The target is a bacterial cyclophilin-like domain-containing protein.

Target sequence: MLAAAAAVALATSGAATQSANAAPDSSADSPSRKLSGKKIEVHVGTKSFVVDLYDNPTADDLLQRLPLTLKSTNYPGYDEKIIRLEQPLSMQGAPPGDDPRIPEVGYYHPGQWIALYYGHIGYWQGKVPLGRIHASVSDIGAIPEDAPVRIVGLSTVRQQ

Starting binder, a 66-residue minibinder: MLTEEERALLSAFVKVVAPFDGEGFWEKLELVKQLSPEARAEFYRQAREYKREARREAEERALEQQ

This is the structural model for those sequences.
Amino acid sequence: MLAAAAAVALATSGAATQSANAAPDSSADSPSRKLSGKKIEVHVGTKSFVVDLYDNPTADDLLQRLPLTLKSTNYPGYDEKIIRLEQPLSMQGAPPGDDPRIPEVGYYHPGQWIALYYGHIGYWQGKVPLGRIHASVSDIGAIPEDAPVRIVGLSTVRQQ
Amino acid sequence: MLTEEERALLSAFVKVVAPFDGEGFWEKLELVKQLSPEARAEFYRQAREYKREARREAEERALEQQ
């Protein structure tokens, strides 16, 4: 299944999968990456990062579940830290897949995890972008395996 | 330091673990976490190479089916 997705994009461009139609000409134009104006904070190990959430139902679902206490681990073979969720996020209206930006926070539905991307991943079916993370790739890459994770909504300020 | 035999055993282990997103993914990751720090670092290095090679081979097969 995995190899077929990559091979199909090359060998049968006339049958171009709907999921590959956006080829990486620009991830900045993805409809799923419109900013919502909402923010969360991801505390991982000894660091914390602000994330500007995108305006899509998957990111909204994450926000509604906060706060969460979880654990980070390395994904073998790619530059991403993955954080297992106990329940899947909504895929309502989600595109067929996504090619993550670097750095970025995303969701991978088949694995039921949130990912912090700090290197090239490529297009995968079942990925949904969640938010723009304010962290360097080196800060994300330095997160230790099994780092504790706490994700909280930024309560908006305020209260002025 | 890992010997050549230890690296070869890790290579076999990578081939079992790295095709993931299927059954047993999280259990396989727990096995990786039980490796010594040196063996685990080598596991991750080999997993990167395994995935690069698998991607390259898949691209070659696609071209040959033209």

All structures and binding effects described here come from computation, not from measurement.

The first round combines D21I and R48T, and predicted binding is worse than that of the parent, the best design so far. The binder's R48, on helix 3, forms a salt bridge with the target's D79, which a short, neutral threonine cannot replace. D21 lies in a loop and has no steady contact with the target. The variant has no reliably modelled pose, and although the salt bridge is the more obvious casualty, either mutation could be responsible.

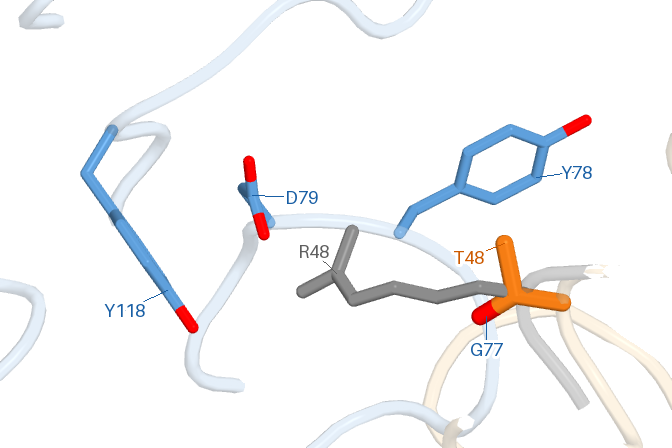
R48T, laid onto the parent's pose near target G77, Y78 and D79, with the old side chain in gray, the new one in orange and target residues in blue. The close-ups each come from a single predicted structure, whose polar contacts are dashed; the discussion ignores those that don't recur across predictions.

The variant with D21E and W26Y is predicted to bind less tightly than the parent. On binder helix 2, W26 rests against the target's I82, R84 and W113. Tyrosine remains aromatic but offers less surface to this patch, while D21E only lengthens an acidic side chain. The smaller ring may be the problem, but the two mutations are not separated and the variant's placement is uncertain.

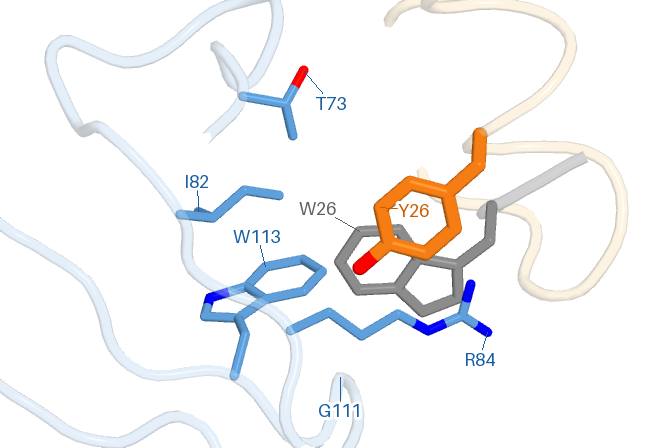
W26Y beside target I82, R84 and W113.

F25L, made alone, lowers the predicted affinity. The binder's F25, also on helix 2, lies against the target's Y75, I82 and W113, and with leucine there the complex is no longer modelled with confidence. Since leucine is also hydrophobic, the site appears to need something more specific, probably a flat ring of suitable size among the target's aromatic side chains.

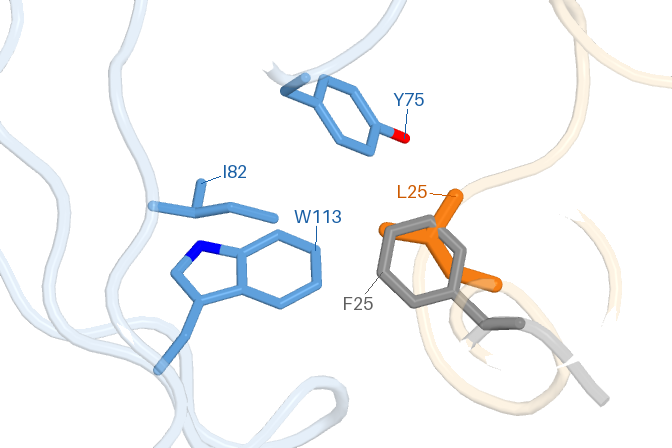
F25L with target Y75, I82 and W113.

The double mutant L29Q and R48Y looks like a step backward in predicted binding. L29, on binder helix 2, covers the nonpolar ring of the target's P76, for which the amide of glutamine is a poorer partner. Tyrosine at 48 removes the charge that pairs with the target's D79. No dependable pose emerges, and both changes are plausible causes.

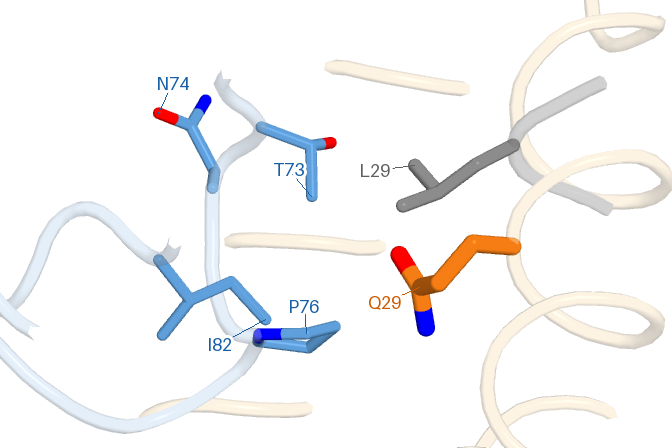
L29Q with target T73, N74, P76 and I82.

For F20L with K51E, binding is predicted to weaken relative to the parent. The binder's loop residue F20 touches the target's Y75, and K51 on helix 3 lies along the target's G77 and Y78. Leucine gives up an aromatic contact, while glutamate shortens the side chain at 51 and may bring negative charge near the target's D79. Without a trustworthy model of the variant, the two effects cannot be told apart.

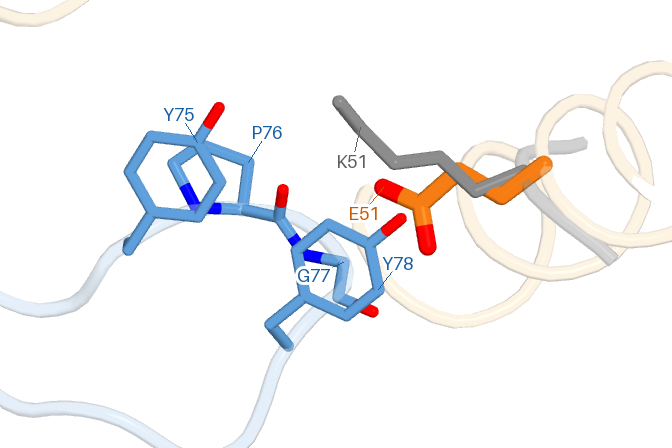
K51E, laid onto the parent's pose near target P76, G77 and Y78.

With R40E, the modelled binder is likely looser than the parent. R40, on helix 3, lies against the target's E145 and forms a salt bridge with it. The mutant has no well-defined pose. As this is the only change, a reasonable inference is that attraction has turned into repulsion between two carboxylates.

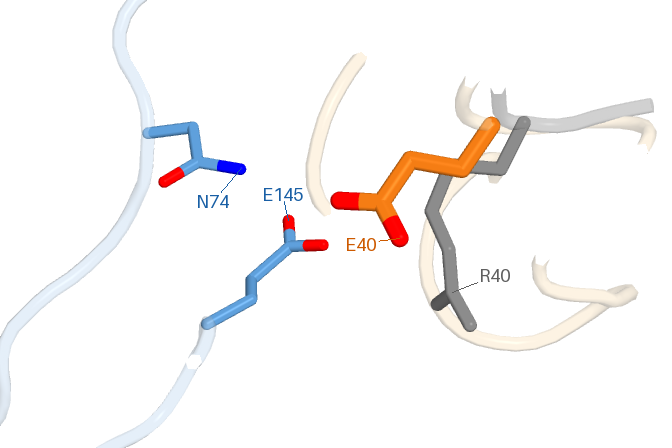
R40E, laid onto the parent's pose near target N74 and E145.

The next round brings together W26Y, K51E and R55Q, and computed binding is poorer than the parent's. The binder's R55, on helix 3, only grazes the target's H120. The other two mutations again alter the side chains that meet the target's I82, R84 and W113 on one hand and G77 and Y78 on the other, and the pose is unresolved. Both have appeared in weaker variants before, though never alone.

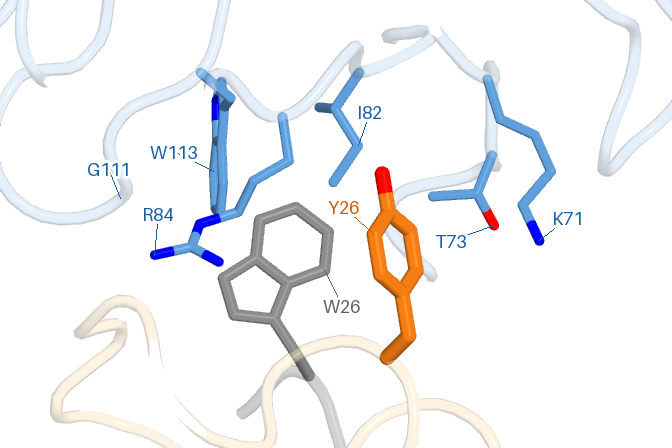
W26Y with target T73, I82, R84 and W113.

The variant carrying K33N and A62F is expected to hold the target less tightly than the parent. K33, on binder helix 2, forms a salt bridge with the target's D146, and asparagine has neither its charge nor its reach. A62, near the end of helix 3, has no lasting contact in the parent. The variant cannot be placed reliably, and the added bulk at 62 could matter as well as the missing charge.

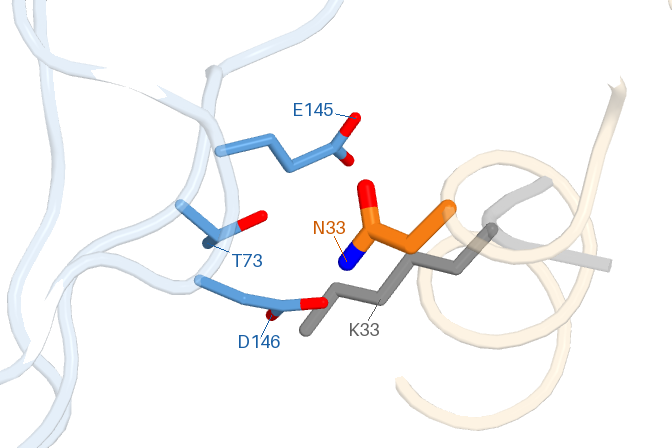
K33N, laid onto the parent's pose near target T73, E145 and D146.

Together, F20A and Y44E raise the predicted affinity, and the pose shifts. The binder's F20 leaves the target's Y75, and the alanine that replaces it touches W113 and makes a backbone-to-backbone hydrogen bond with G111. On binder helix 3, Y44 had met the target's N74 and P76 and hydrogen-bonded to E145, whereas E44 lies against P76 and G77.

Elsewhere, the backbone of binder A18 bonds to target Y75, and binder V32 reaches P76. Against these gains, binder A47 loses P76, K51 loses G77, and E30 comes close to the like-charged D146 of the target. Removing two large rings may let the binder settle differently, though neither mutation can be credited alone. Both are carried forward into the new parent.

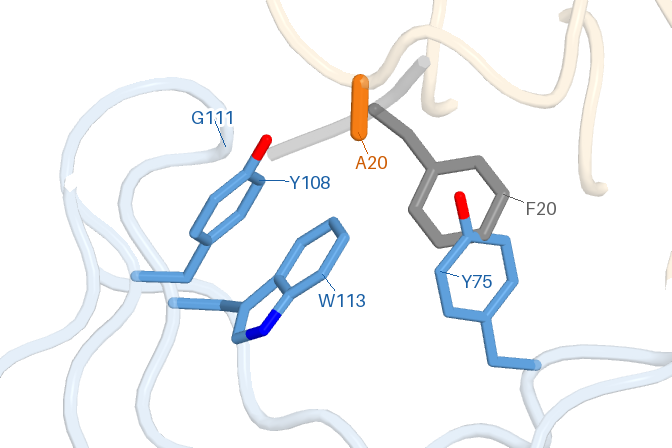
F20A, with the old binder laid onto the new pose, near target Y75, G111 and W113.

The triple mutant F13Y, V17A and A20H looks like an improvement in predicted binding. On binder helix 1, F13 had no steady contact, but Y13 meets the target's Y75 and P76 and hydrogen-bonds to the P76 backbone, a role that suits its added hydroxyl. V17 only brushed Y75, while the smaller A17 bonds to it through the backbone. H20 gives up alanine's bond to G111 and sets its ring against the target's Y108 and W113.

The recent contacts of binder A18 and V32 disappear, as does the unfavorable approach of E30 to target D146. The benefit belongs to the set, and all three mutations stay in the parent.

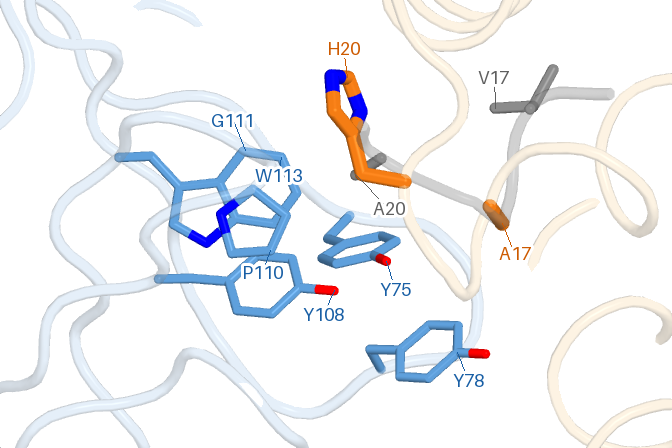
A20H and V17A with target Y75, Y108, G111 and W113.

For F25Y, K33E and E44Q together, predicted binding is greatly weakened, and no credible pose remains. In the parent, binder K33 sits near the target's K71 but forms salt bridges with E145 and D146, so glutamate would face acids in place of partners. F25Y adds a hydroxyl to the ring lying against target Y75, I82 and W113, while E44 has only a light touch on P76 and G77. The charge reversal and the hydroxyl are the likelier causes, but neither is isolated.

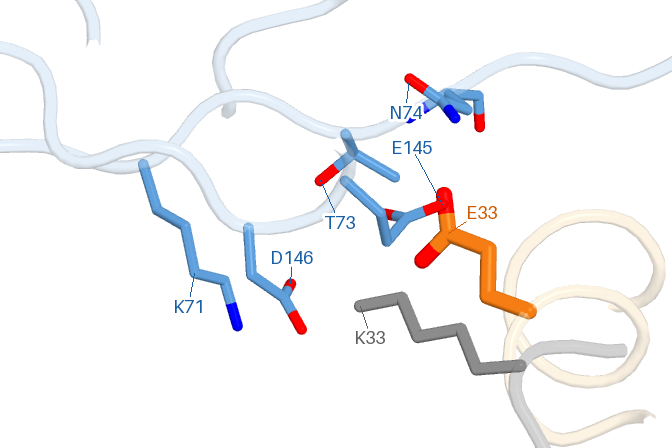
K33E, laid onto the parent's pose near target K71, E145 and D146.

With H20F and W26E, the modelled binder is likely far looser than the parent. Phenylalanine keeps a ring where binder H20 meets the target's Y108 and W113, but lacks histidine's polar nitrogens. W26E puts a small, charged group where a broad ring covered target I82, R84 and W113. The pose becomes uncertain, and any attraction to R84 is evidently not enough to rescue the pair.

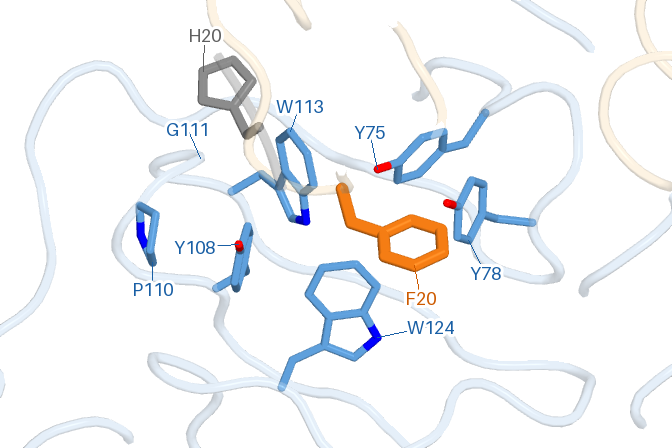
H20F, laid onto the parent's pose near target Y75, Y108 and W113.

After F25H and F43L, predicted binding is much worse than the parent's, and the pose moves. Binder H25 hydrogen-bonds to the target's Y75 and touches Y108, W113 and W124, but loses phenylalanine's contact with I82. On helix 3, F43 had rested on the target's P76, which L43 scarcely reaches.

The binder's W26 gains a hydrogen bond to the target's G111 backbone, L29 meets Y75, and K51 forms a salt bridge with D79. However, binder Y13 no longer lies against Y75 and P76, and A17 loses its bond to Y75. The new contacts apparently fail to make up for the disturbed fit around this target loop.

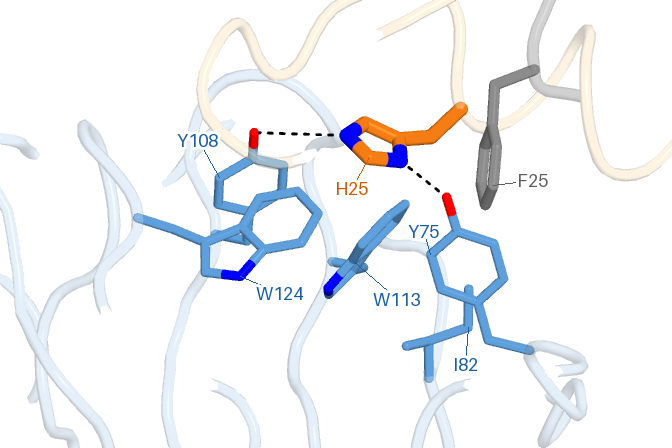
F25H with target Y75, I82, Y108, W113 and W124.

The K51M variant is predicted to bind much more tightly than the parent. The binder's K51 touched the target's Y78, and methionine lies against both G77 and Y78. A flexible, uncharged chain probably suits this surface because it can cover it without burying a charge.

The effects extend beyond the site: the backbone of binder A18 bonds to target Y78, and binder H20 forms hydrogen bonds with E80 and K127, although H20 loses W113 and Y13 loses Y75. As the only mutation, K51M accounts for the gain, and it joins the parent.

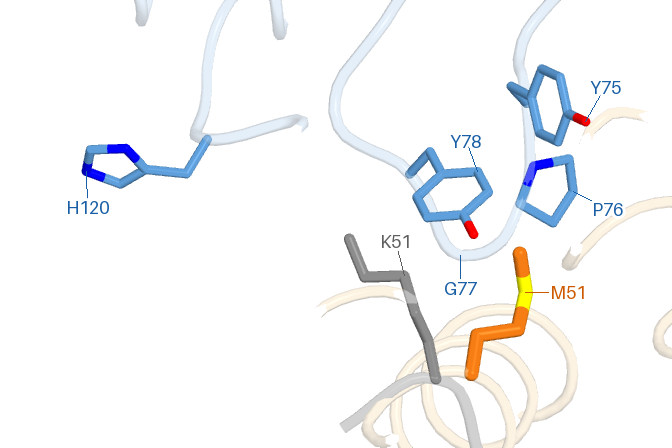
K51M with target P76, G77 and Y78.

F25W sharply lowers the predicted affinity. The binder's F25 still sits against the target's Y75, I82 and W113 in the parent, but the tryptophan variant has no convincing pose. The larger ring probably does not fit. Taken with the leucine result, and the less direct evidence from tyrosine and histidine, this suggests a site closely matched to phenylalanine.

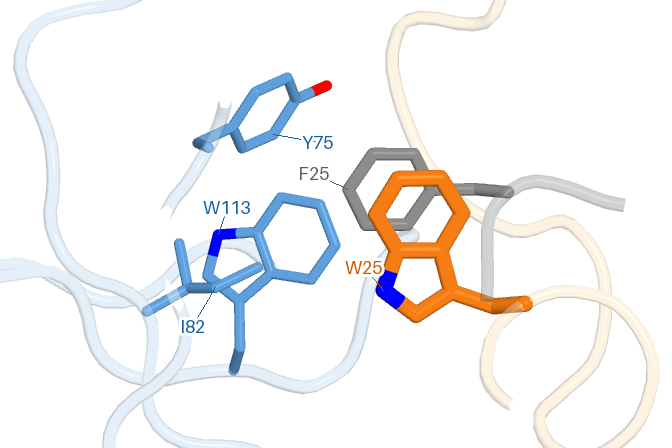
F25W, laid onto the parent's pose near target Y75, I82 and W113.

The E59S mutant looks like a step back in predicted binding. On binder helix 3, glutamate and serine alike only skim the target's H120 and G122, so the contacts do not explain the loss. Serine's lower tendency to form helices is one possibility. The parent is kept.

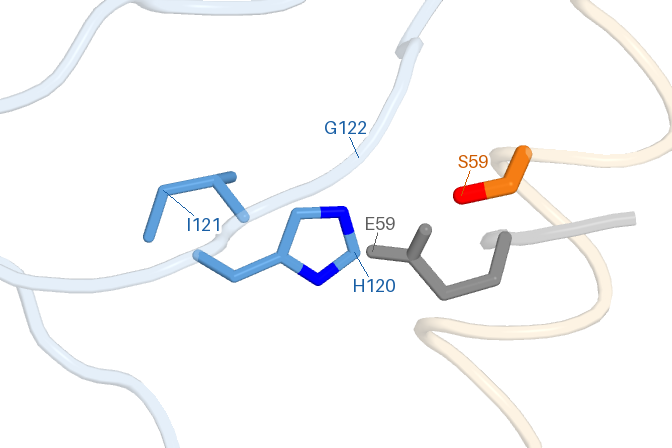
E59S with target H120, I121 and G122.

The best design is therefore the one reached with K51M. It differs from the start by F13Y, V17A, F20H, Y44E and K51M, has a confidently modelled interface, and is predicted to bind far better.

Final sequence: MLTEEERALLSAYVKVAAPHDGEGFWEKLELVKQLSPEARAEFERQAREYMREARREAEERALEQQ

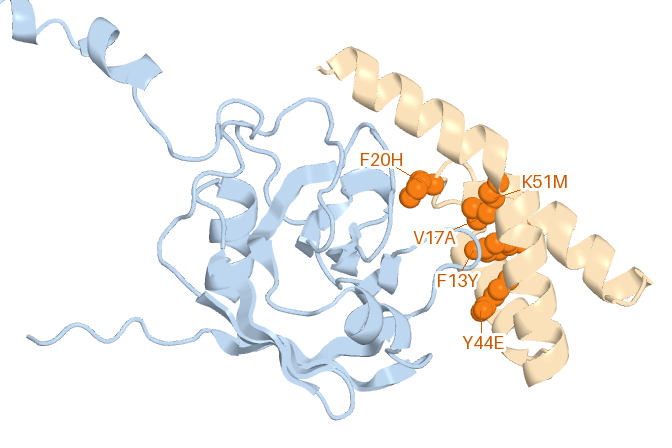
The whole final complex, with the target in pale blue, the binder in pale orange and the side chains that differ from the start as orange spheres.

The predictions favor a binder that surrounds the target's loop from Y75 to Y78 and covers the neighboring patch of I82 and W113. On that patch, they favor phenylalanine at binder position 25, with tryptophan beside it at 26. Target P76 is met by binder L29, F43, E44 and A47, and by Y13, which also bonds to its backbone. A small residue at binder 17, histidine at 20 and glutamate at 44 belong to the preferred combinations, with H20 offering a ring to the target's aromatics and hydrogen bonds to E80 and K127. The clearest single gain is methionine at binder 51, against target G77 and Y78.

Around this core, the models favor positive binder residues opposite the target's acids: K33 by E145 and D146, and R48 by D79. R40 pairs with E145 in the starting pose, though not in the final one. The far end of binder helix 3 adds contacts with target G122 to W124, which no mutation tests directly.

The predictions argue most clearly against replacing F25, putting glutamate at 40 in the starting pose, or putting serine at 59. On evidence from combined mutations, they also discourage shrinking W26 or F43, making L29 polar, placing an acid at 51, and removing the charges at 33 and 48.